Designing a minibinder against a filamentous hemagglutinin domain

The surface covered by the binder was a set of beta strands and adjoining loops, with a basic, serine-rich stretch near the N terminus and a more hydrophobic, threonine-rich stretch near the C terminus. It belonged to a filamentous hemagglutinin N-terminal domain-containing protein from Gammaproteobacteria.

Target sequence: MVRPDSQRGKRTSSKAGREGRFVLAASSTLMFAIASINAAMAAPTDAQFNPNEIKISQQGKTTLIDQSTQRAIINWKGFDVSADEAVRFNQPGVTSSTLNRVTAGQESVIAGRISAPGQVIIYNSNGVVFSGSAKVDVGSLITTTANISDEHFRQGKLIF

Starting binder, 69 residues: SEPKIDYRDLDDGRLIVLIETPDISAEITFFPDGTIRVRQKKAKGKNATLILIRNADGDWDVAFEVEDA

Computed backbone of the complex, before any changes:
């Protein structure tokens, strides 16, 4: 049920040559220590994936997702990125795509950085919120509350 | 029905795109340094999909869809 109509007609706004700017009003930042010592792992958590397609590692507060295939699926229990955390998708190229399916019973909150050369899809039936100073540096971003079947995704058919 | 899409070029270089329907709202802010802020909530009984694609020109195409859950 893709509506390719009015939103695609709004390329007029993107034809203004704008790529991004600063937020004028910063929300108050609450800084508090989190006691999770062995949580040097960044959110997201509890990933399930095909190890022939995906390797996940941690470097400081950055989750590194190395993807060897054109399309790959990661099922996460939680997909939250704190303001000092980052998730870097190392995909084969600018046409690559990663489907991140989140199964936890709560929305995903992205306050930190997500980067990829290609497409990042975040599915969460409870929604996805990018807050504050979140930084998204990707070729394409899809956020959706509609699940897409594995088969359609792997065929490159984004049917929701 | 059709989403209402509005945008606003701010003097500080931000571009704000507001997408509204009776069932959902989404706000995308494009910052001068290339960062993007997205706010999107699930609508009651609906599913929402937001698609952002970076053009070869460095601009963004925006697509938005709402359908029954």
């Amino acid at each position: 049920m893709v509506r390719p109509d009015s939103q695609r007609g709004k390329r007029t706004s993107s034809k203004a040559g704008r790529e991004g700017r600063f937020v004028l009003a910063a929300s108050s930042t609450l800084m508090f220590a989190i006691a999770s010592i062995n949580a040097a792992m960044a959110a997201p958590t509890d990933a399930q994936f095909n190890p022939n397609e995906i390797k996940i590692s941690q470097q400081g507060k950055t989750t590194l997702i190395d993807q060897s295939t054109q399309r790959a699926i990661i099922n996460w229990k939680g997909f939250d990125v704190s303001a000092d955390e980052a998730v870097r998708f190392n995909q084969p190229g600018v046409t690559s795509s990663t489907l991140n399916r989140v199964t936890a019973g709560q929305e995903s909150v992205i306050a930190g950085r997500i980067s990829a050369p290609g497409q990042v899809i975040i599915y969460n039936s409870n929604g996805v919120v990018f807050s504050g100073s979140a930084k998204v540096d990707v070729g394409s971003l899809i956020t959706t509350t509609a699940n897409i079947s594995d088969e359609h995704f792997r065929q490159g058919k984004l049917i929701f | 029905s059709e989403p209402k899409i509005d945008y606003r070029d701010l003097d500080d270089g931000r571009l704000i795109v507001l997408i509204e329907t009776p069932d959902i709202s989404a706000e995308i802010t494009f910052f001068p340094d290339g960062t993007i802020r997205v706010r999107q909530k699930k609508a009651k009984g609906k599913n929402a999909t937001l698609i952002l694609i970076r053009n070869a020109d460095g601009d963004w195409d925006v697509a938005f869809e709402v359908e029954d859950a």

All structures and outcomes here were computed, and none was measured. At the outset, the binder's fifth strand paired with target residues G139 to T145, its fourth lay against target F130, and its sixth reached target R11 and S14. Each round applied several edits to the binder and compared the result with the working design, the best one so far.

Round 1. The edits were D33I, K46R and L50T. The loop residues D33 and K46 only grazed target K135 and T145, while L50, in the fifth strand, hydrogen bonded through its backbone to target T143. Predicted affinity fell, and the starting binder remained the working design. The variant could not be placed reliably. Threonine can make the same backbone bond, so the smaller, more polar side chain or either loop edit may have been responsible.

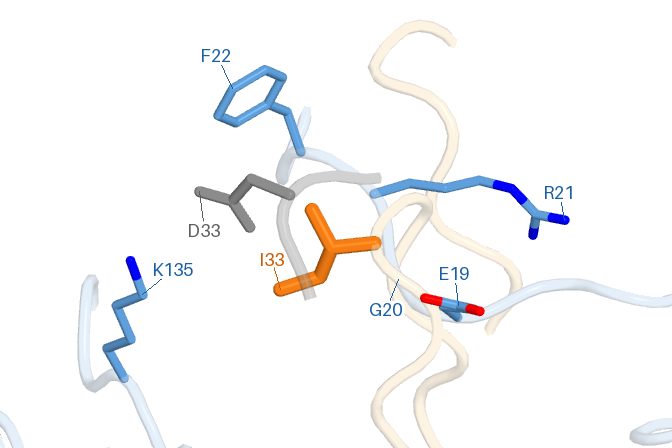
D33I near target R21, F22 and K135, with the old side chain gray, the new one orange and target residues blue, as in all the close-ups. Each close-up shows one of several predicted models, with close polar atoms joined by dashes; the text goes by what most predictions agree on, which may be fewer bonds.

Round 2. Next came D9G, R14I and V38L. D9 brushed target R21, R14 had no lasting contact, and V38, in the fourth strand, packed against target F130 and paired with its backbone. Predicted affinity held about level, and the edits were not kept. In a shifted pose, L38 still leaned on F130 without the backbone bond, while binder T35 met target D137. Neither G9 nor I14 engaged the target. Loss and gain may have balanced.

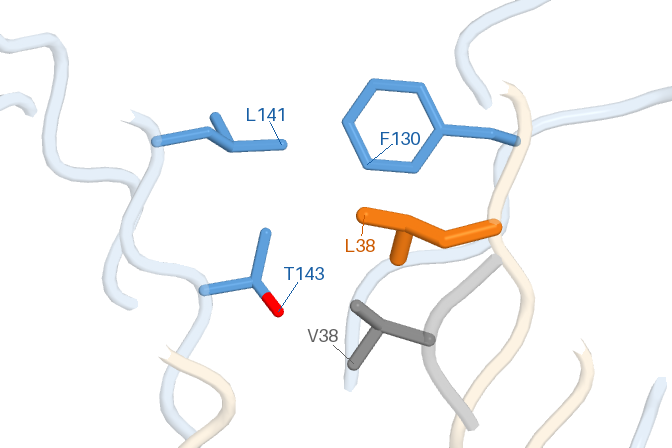
V38L beside target F130, L141 and T143.

Round 3. This round combined R37K, L52K and F64Y. R37 skimmed target F130 and G132, and F64 skimmed target R3 and Q7. L52, in the fifth strand, made backbone bonds to target S140 and L141 and packed against the latter. The result was a drop in predicted affinity, so the set was discarded. No dependable pose emerged. A charged lysine facing a hydrophobic leucine was a plausible cause, though it was not tested alone.

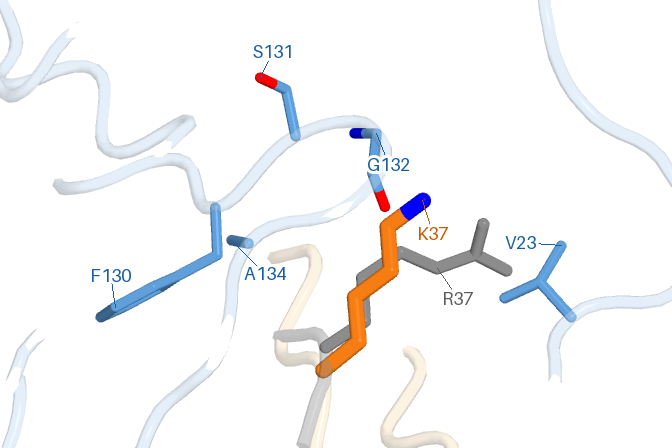
R37K near target F130, S131 and G132.

Round 4. Y7L, L52M and A63E were tried together. Y7 had no regular partner, L52 lay against target L141, and A63 just reached target Q7. Predicted affinity was essentially unchanged, as was the working design. The pose moved, with L7 and E63 making no stable contact. M52 retained the backbone bonds to target S140 and L141 but lost the packing. Alongside the lysine result, this suggested that position 52 might tolerate a different side chain if it stayed nonpolar.

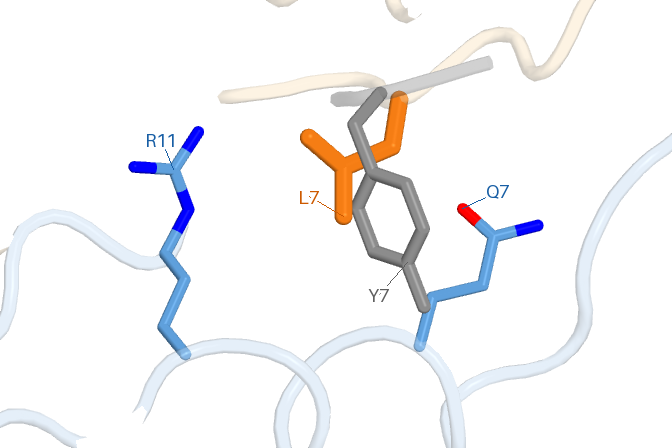
Y7L with target Q7 and R11.

Round 5. The edits were K41L, K42F and F64Y. In the fourth strand, K41 had no consistent contact and K42 rested on target T145; in the sixth, F64 grazed target R3 and Q7. Predicted affinity rose sharply, and this became the working design. L41 stayed clear of the target, F42 packed on T145, and Y64 now paired with and packed against target T12. As the pose shifted, binder Y7 reached target S14 and A16 and binder T35 reached target D137, while binder N47 stopped packing on T145. Better sixth-strand pairing may have helped, as may removing two positive charges near a basic target. F64Y had also appeared in round 3, so it did not guarantee a gain.

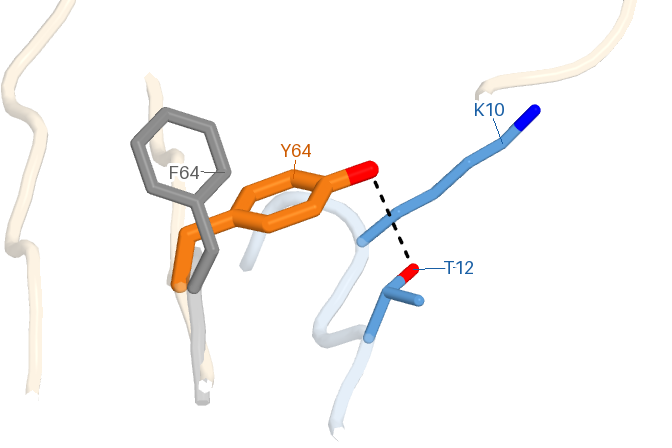
F64Y beside target K10 and T12.

Round 6. L10A, L50F and E65D followed. L10 had no persistent target contact, L50 paired with target T143, and E65, in the sixth strand, formed salt bridges with target R8 and R11. Predicted affinity fell steeply, and none of the three was retained. The modelled pose was too uncertain to read. Aspartate keeps the charge but has less reach, which could have strained the salt bridges; the edits at 10 and 50 could equally have disturbed the binder's own packing.

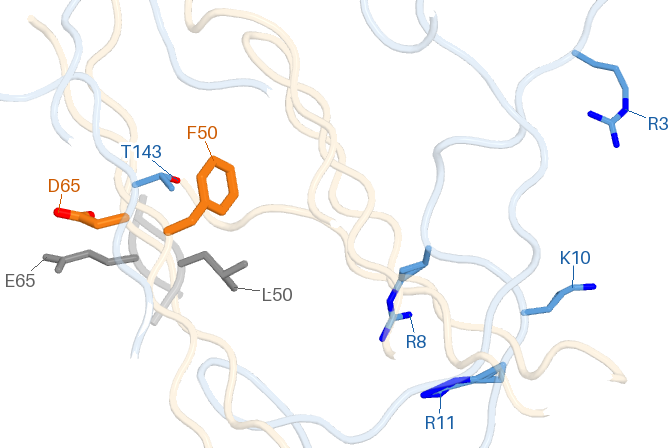
E65D and L50F with target R8, R11 and T143.

Round 7. Here the edits were L41K, W60Y and Y64F, two of them reversions. L41 had no regular target partner, while W60 and Y64 paired the sixth strand with the backbone of target A16 and T12. There was a large fall in predicted affinity, and the round 5 design stayed. No trustworthy pose was found. Since these backbone bonds need no particular side chain, the edits may have acted by changing how the strand sat.

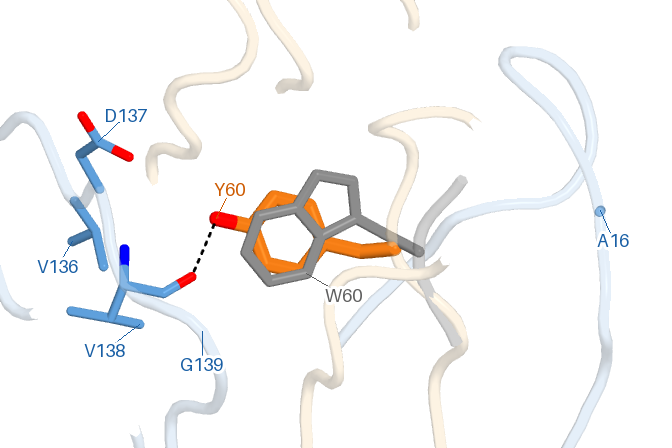
W60Y near target A16 and V136 to G139.

Round 8. D59S and E67T replaced two acidic residues. D59, in the sixth strand, formed a salt bridge with target K15, and E67, in the tail, lay against target R8. Predicted affinity climbed substantially, and both edits entered the working design. S59 held no contact, and T67 lightly touched target F160. The shifted pose restored binder N47's packing on target T145, but binder Y7, L15 and D57 lost contacts with target S14, A16 and K15. The contacts did not readily explain the gain, though the K15 salt bridges were apparently dispensable.

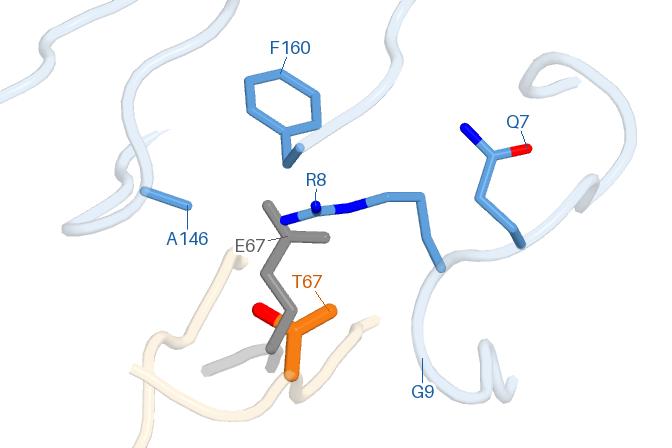
E67T among target R8, G9 and F160.

Round 9. V38L was paired with A48S. V38 packed against target F130, and A48, at the start of the fifth strand, made backbone bonds to target T144 and T145. Predicted affinity declined, and the pair was set aside. L38 kept its F130 contact, but S48 bonded only to T145. With the pose displaced, binder Q40 lost its bond to the backbone of target V128, and binder N47 its packing on T145. This end of the interface seemed to have loosened.

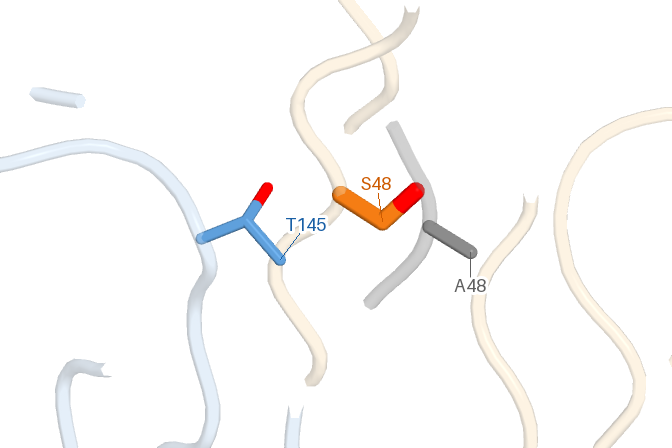
A48S next to target T145.

Round 10. V38L appeared again, with D6Q and I24M. Of the old residues, only V38 had a steady contact, on target F130. Predicted affinity went down, leaving the round 8 design in place. Q6 and M24 stayed off the target, L38 remained on F130, and binder R37 picked up target G132. The pose shifted, and binder Q40 and N47 lost the same contacts as in round 9. The shared leucine was therefore a suspect in this setting, although never isolated.

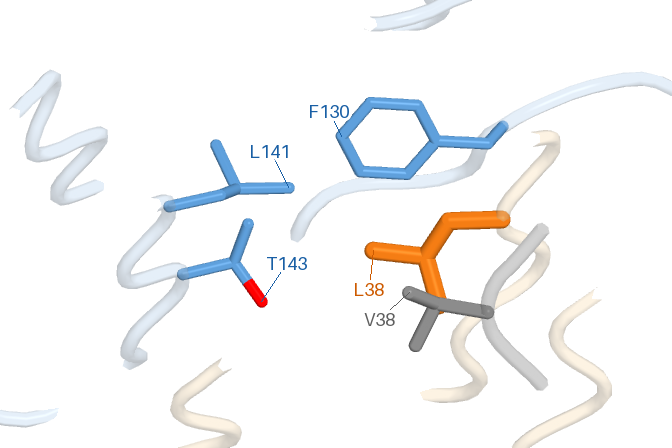
V38L with target F130, L141 and T143.

Round 11. The edits were D6E, N47R and Y64F. Neither D6 nor, in the current pose, Y64 had a lasting contact. N47, in the loop before the fifth strand, hydrogen bonded to target T145 and packed on T145 and A146. Predicted affinity dropped heavily, and the variant was not kept. The pose moved, E6 and F64 found no partner, and R47 held only A146. A long, charged side chain may have suited this small-residue patch poorly, but Y64F had also accompanied the fall in round 7.

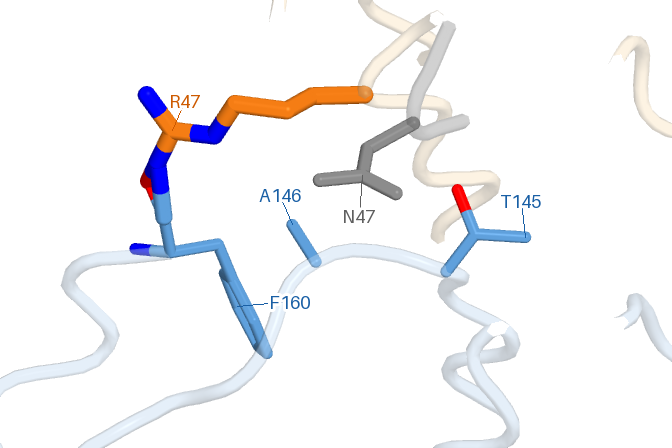
N47R near target T145, A146 and F160.

Round 12. V38L was joined by N47P and R54K. V38 lay on target F130, and N47 on target T145 and A146. R54, at the far end of the fifth strand, formed a salt bridge with target D137 and bonded to the backbone of target V138 and G139. Predicted affinity rose, and all three edits were carried forward. L38 stayed on F130, P47 held only A146, and K54 kept the salt bridge and G139 contacts while giving up V138. In the adjusted pose, binder Q40 paired with the F130 backbone and binder F42 spread onto target V128 and T144. Proline may have set the loop so that the fourth strand seated better. Arginine had lost the same T145 contacts, so that loss alone seemed unlikely to explain round 11.

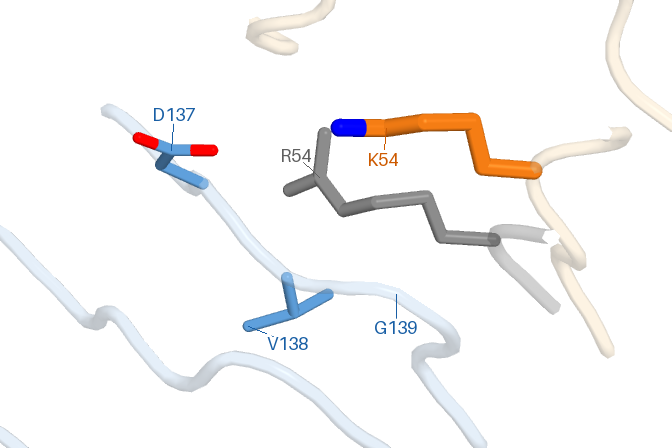
R54K beside target D137, V138 and G139.

Round 13. Y7D and E20P altered the first and second strands. Y7 brushed target K15, R21 and F22, and E20 packed on target S28. Predicted affinity fell a long way, and the round 12 design stood. The pose shifted, with D7 only grazing R21 and P20 losing contact. Proline lacks the amide hydrogen used in strand pairing, and aspartate is a poor strand former, so the binder's own sheet may have suffered.

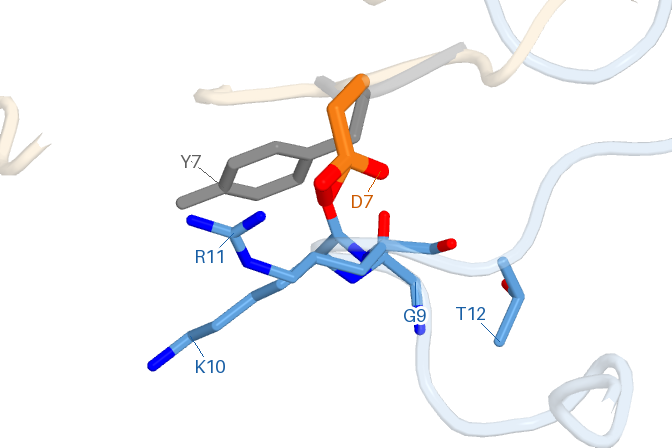
Y7D with target G9, K10, R11 and T12.

Round 14. This set comprised E20Q, I53V and V66Y. E20 rested on target S28, I53 skimmed target G139 and S140, and V66 skimmed target G9 and K10. A steep loss of predicted affinity ruled it out. The variant had no reliable pose, and such light contacts offered little explanation. Crowding by the tyrosine in the sixth strand was one possibility.

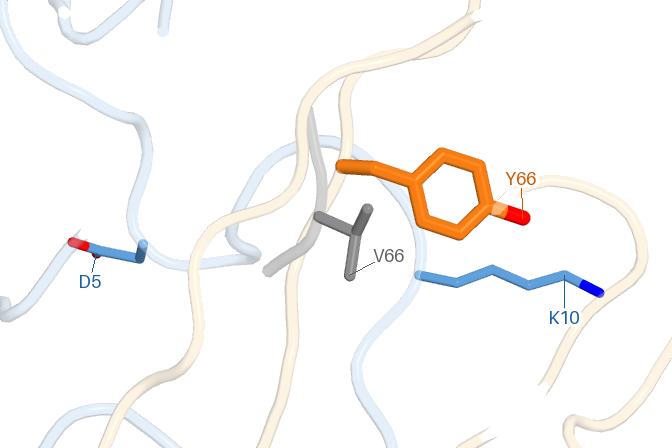
V66Y near target D5 and K10.

Round 15. The edits were F42K, A48S and S59D. F42 packed across target V128, T143, T144 and T145, A48 bonded to the backbone of the last two, and S59 brushed target K15 to G17. Predicted affinity fell markedly, and the working design was unchanged. S48 preserved the backbone bonds, D59 formed no salt bridge, and K42 merely grazed target E107 and V129. In the shifted pose, binder A43 gained T145, but binder Q40 lost its V128 bond and F130 packing, and binder K54 its packing on target G139. Removing the ring from this uncharged patch was the likeliest cause, though the other edits could have contributed.

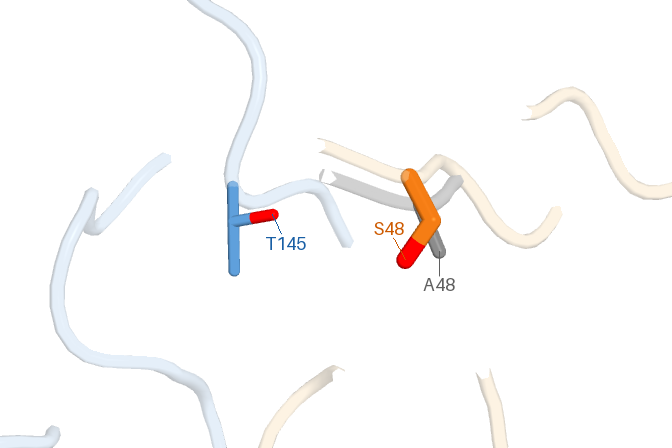
A48S against target T145.

Round 16. V62Y came with D68Q. V62, midway along the sixth strand, paired with the backbone of target S14, and D68, in the tail, just touched target R8. Predicted affinity plunged, and both edits were dropped. The binder adopted a different pose in which neither new residue held a contact. The bulky tyrosine may have disrupted strand pairing, and losing a negative charge near R8 may have added to the cost.

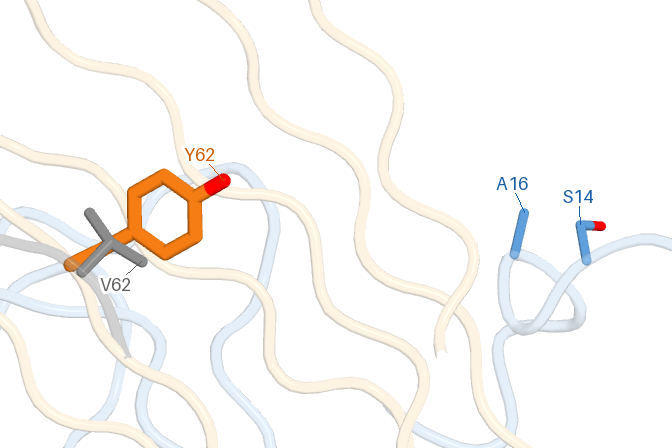
V62Y beside target S14 and A16.

The best design overall came from round 12 and carried V38L, K41L, K42F, N47P, R54K, D59S, F64Y and E67T. Its predicted affinity was far above that of the starting binder, and its interface was modelled with confidence.

Final binder: SEPKIDYRDLDDGRLIVLIETPDISAEITFFPDGTIRLRQLFAKGKPATLILIKNADGSWDVAYEVTDA

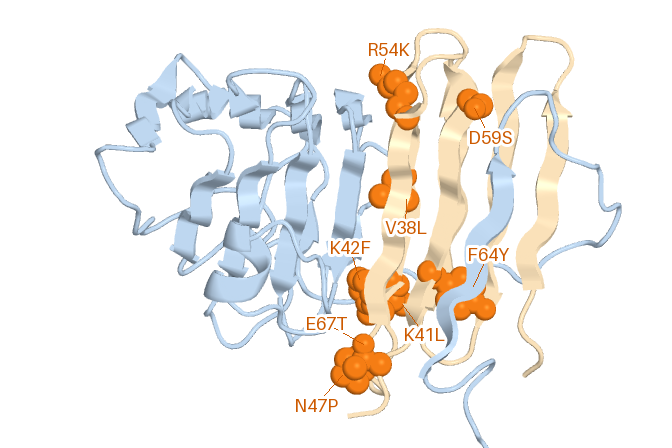
The whole final complex, with the target pale blue, the binder pale orange and the side chains that differ from the start as orange spheres.

The predictions favored a binder that paired strands with this target in three places: binder A48, L50, L52 and K54 along target G139 to T145; binder I36 and Q40 with target V136 and F130; and binder W60, V62 and Y64 with target A16, S14 and T12.

Around that backbone framework, they favored an aromatic ring at binder position 42 over target V128 and T143 to T145, an aliphatic residue at 38 against target F130, and nonpolar residues at 51 and 52 against target I142 and L141. Polar side chains had their places too: glutamine at 40 bonding to target V128 and T143, threonine at 49 bonding to target T144, and a positive charge at 54 facing target D137. The best design also had proline at 47, tyrosine at 64, glutamate at 65 by target R11, and small neutral residues at 59 and 67.

Variants fared worse in the predictions when they carried positive charges at binder positions 42, 47 or 52, replacements for L50, serine at 48, proline within the second strand, phenylalanine in place of Y64, or tyrosine in place of valine at 62 or 66. Because every edit was tested in company, these were tendencies of combinations, with no single substitution shown to be decisive.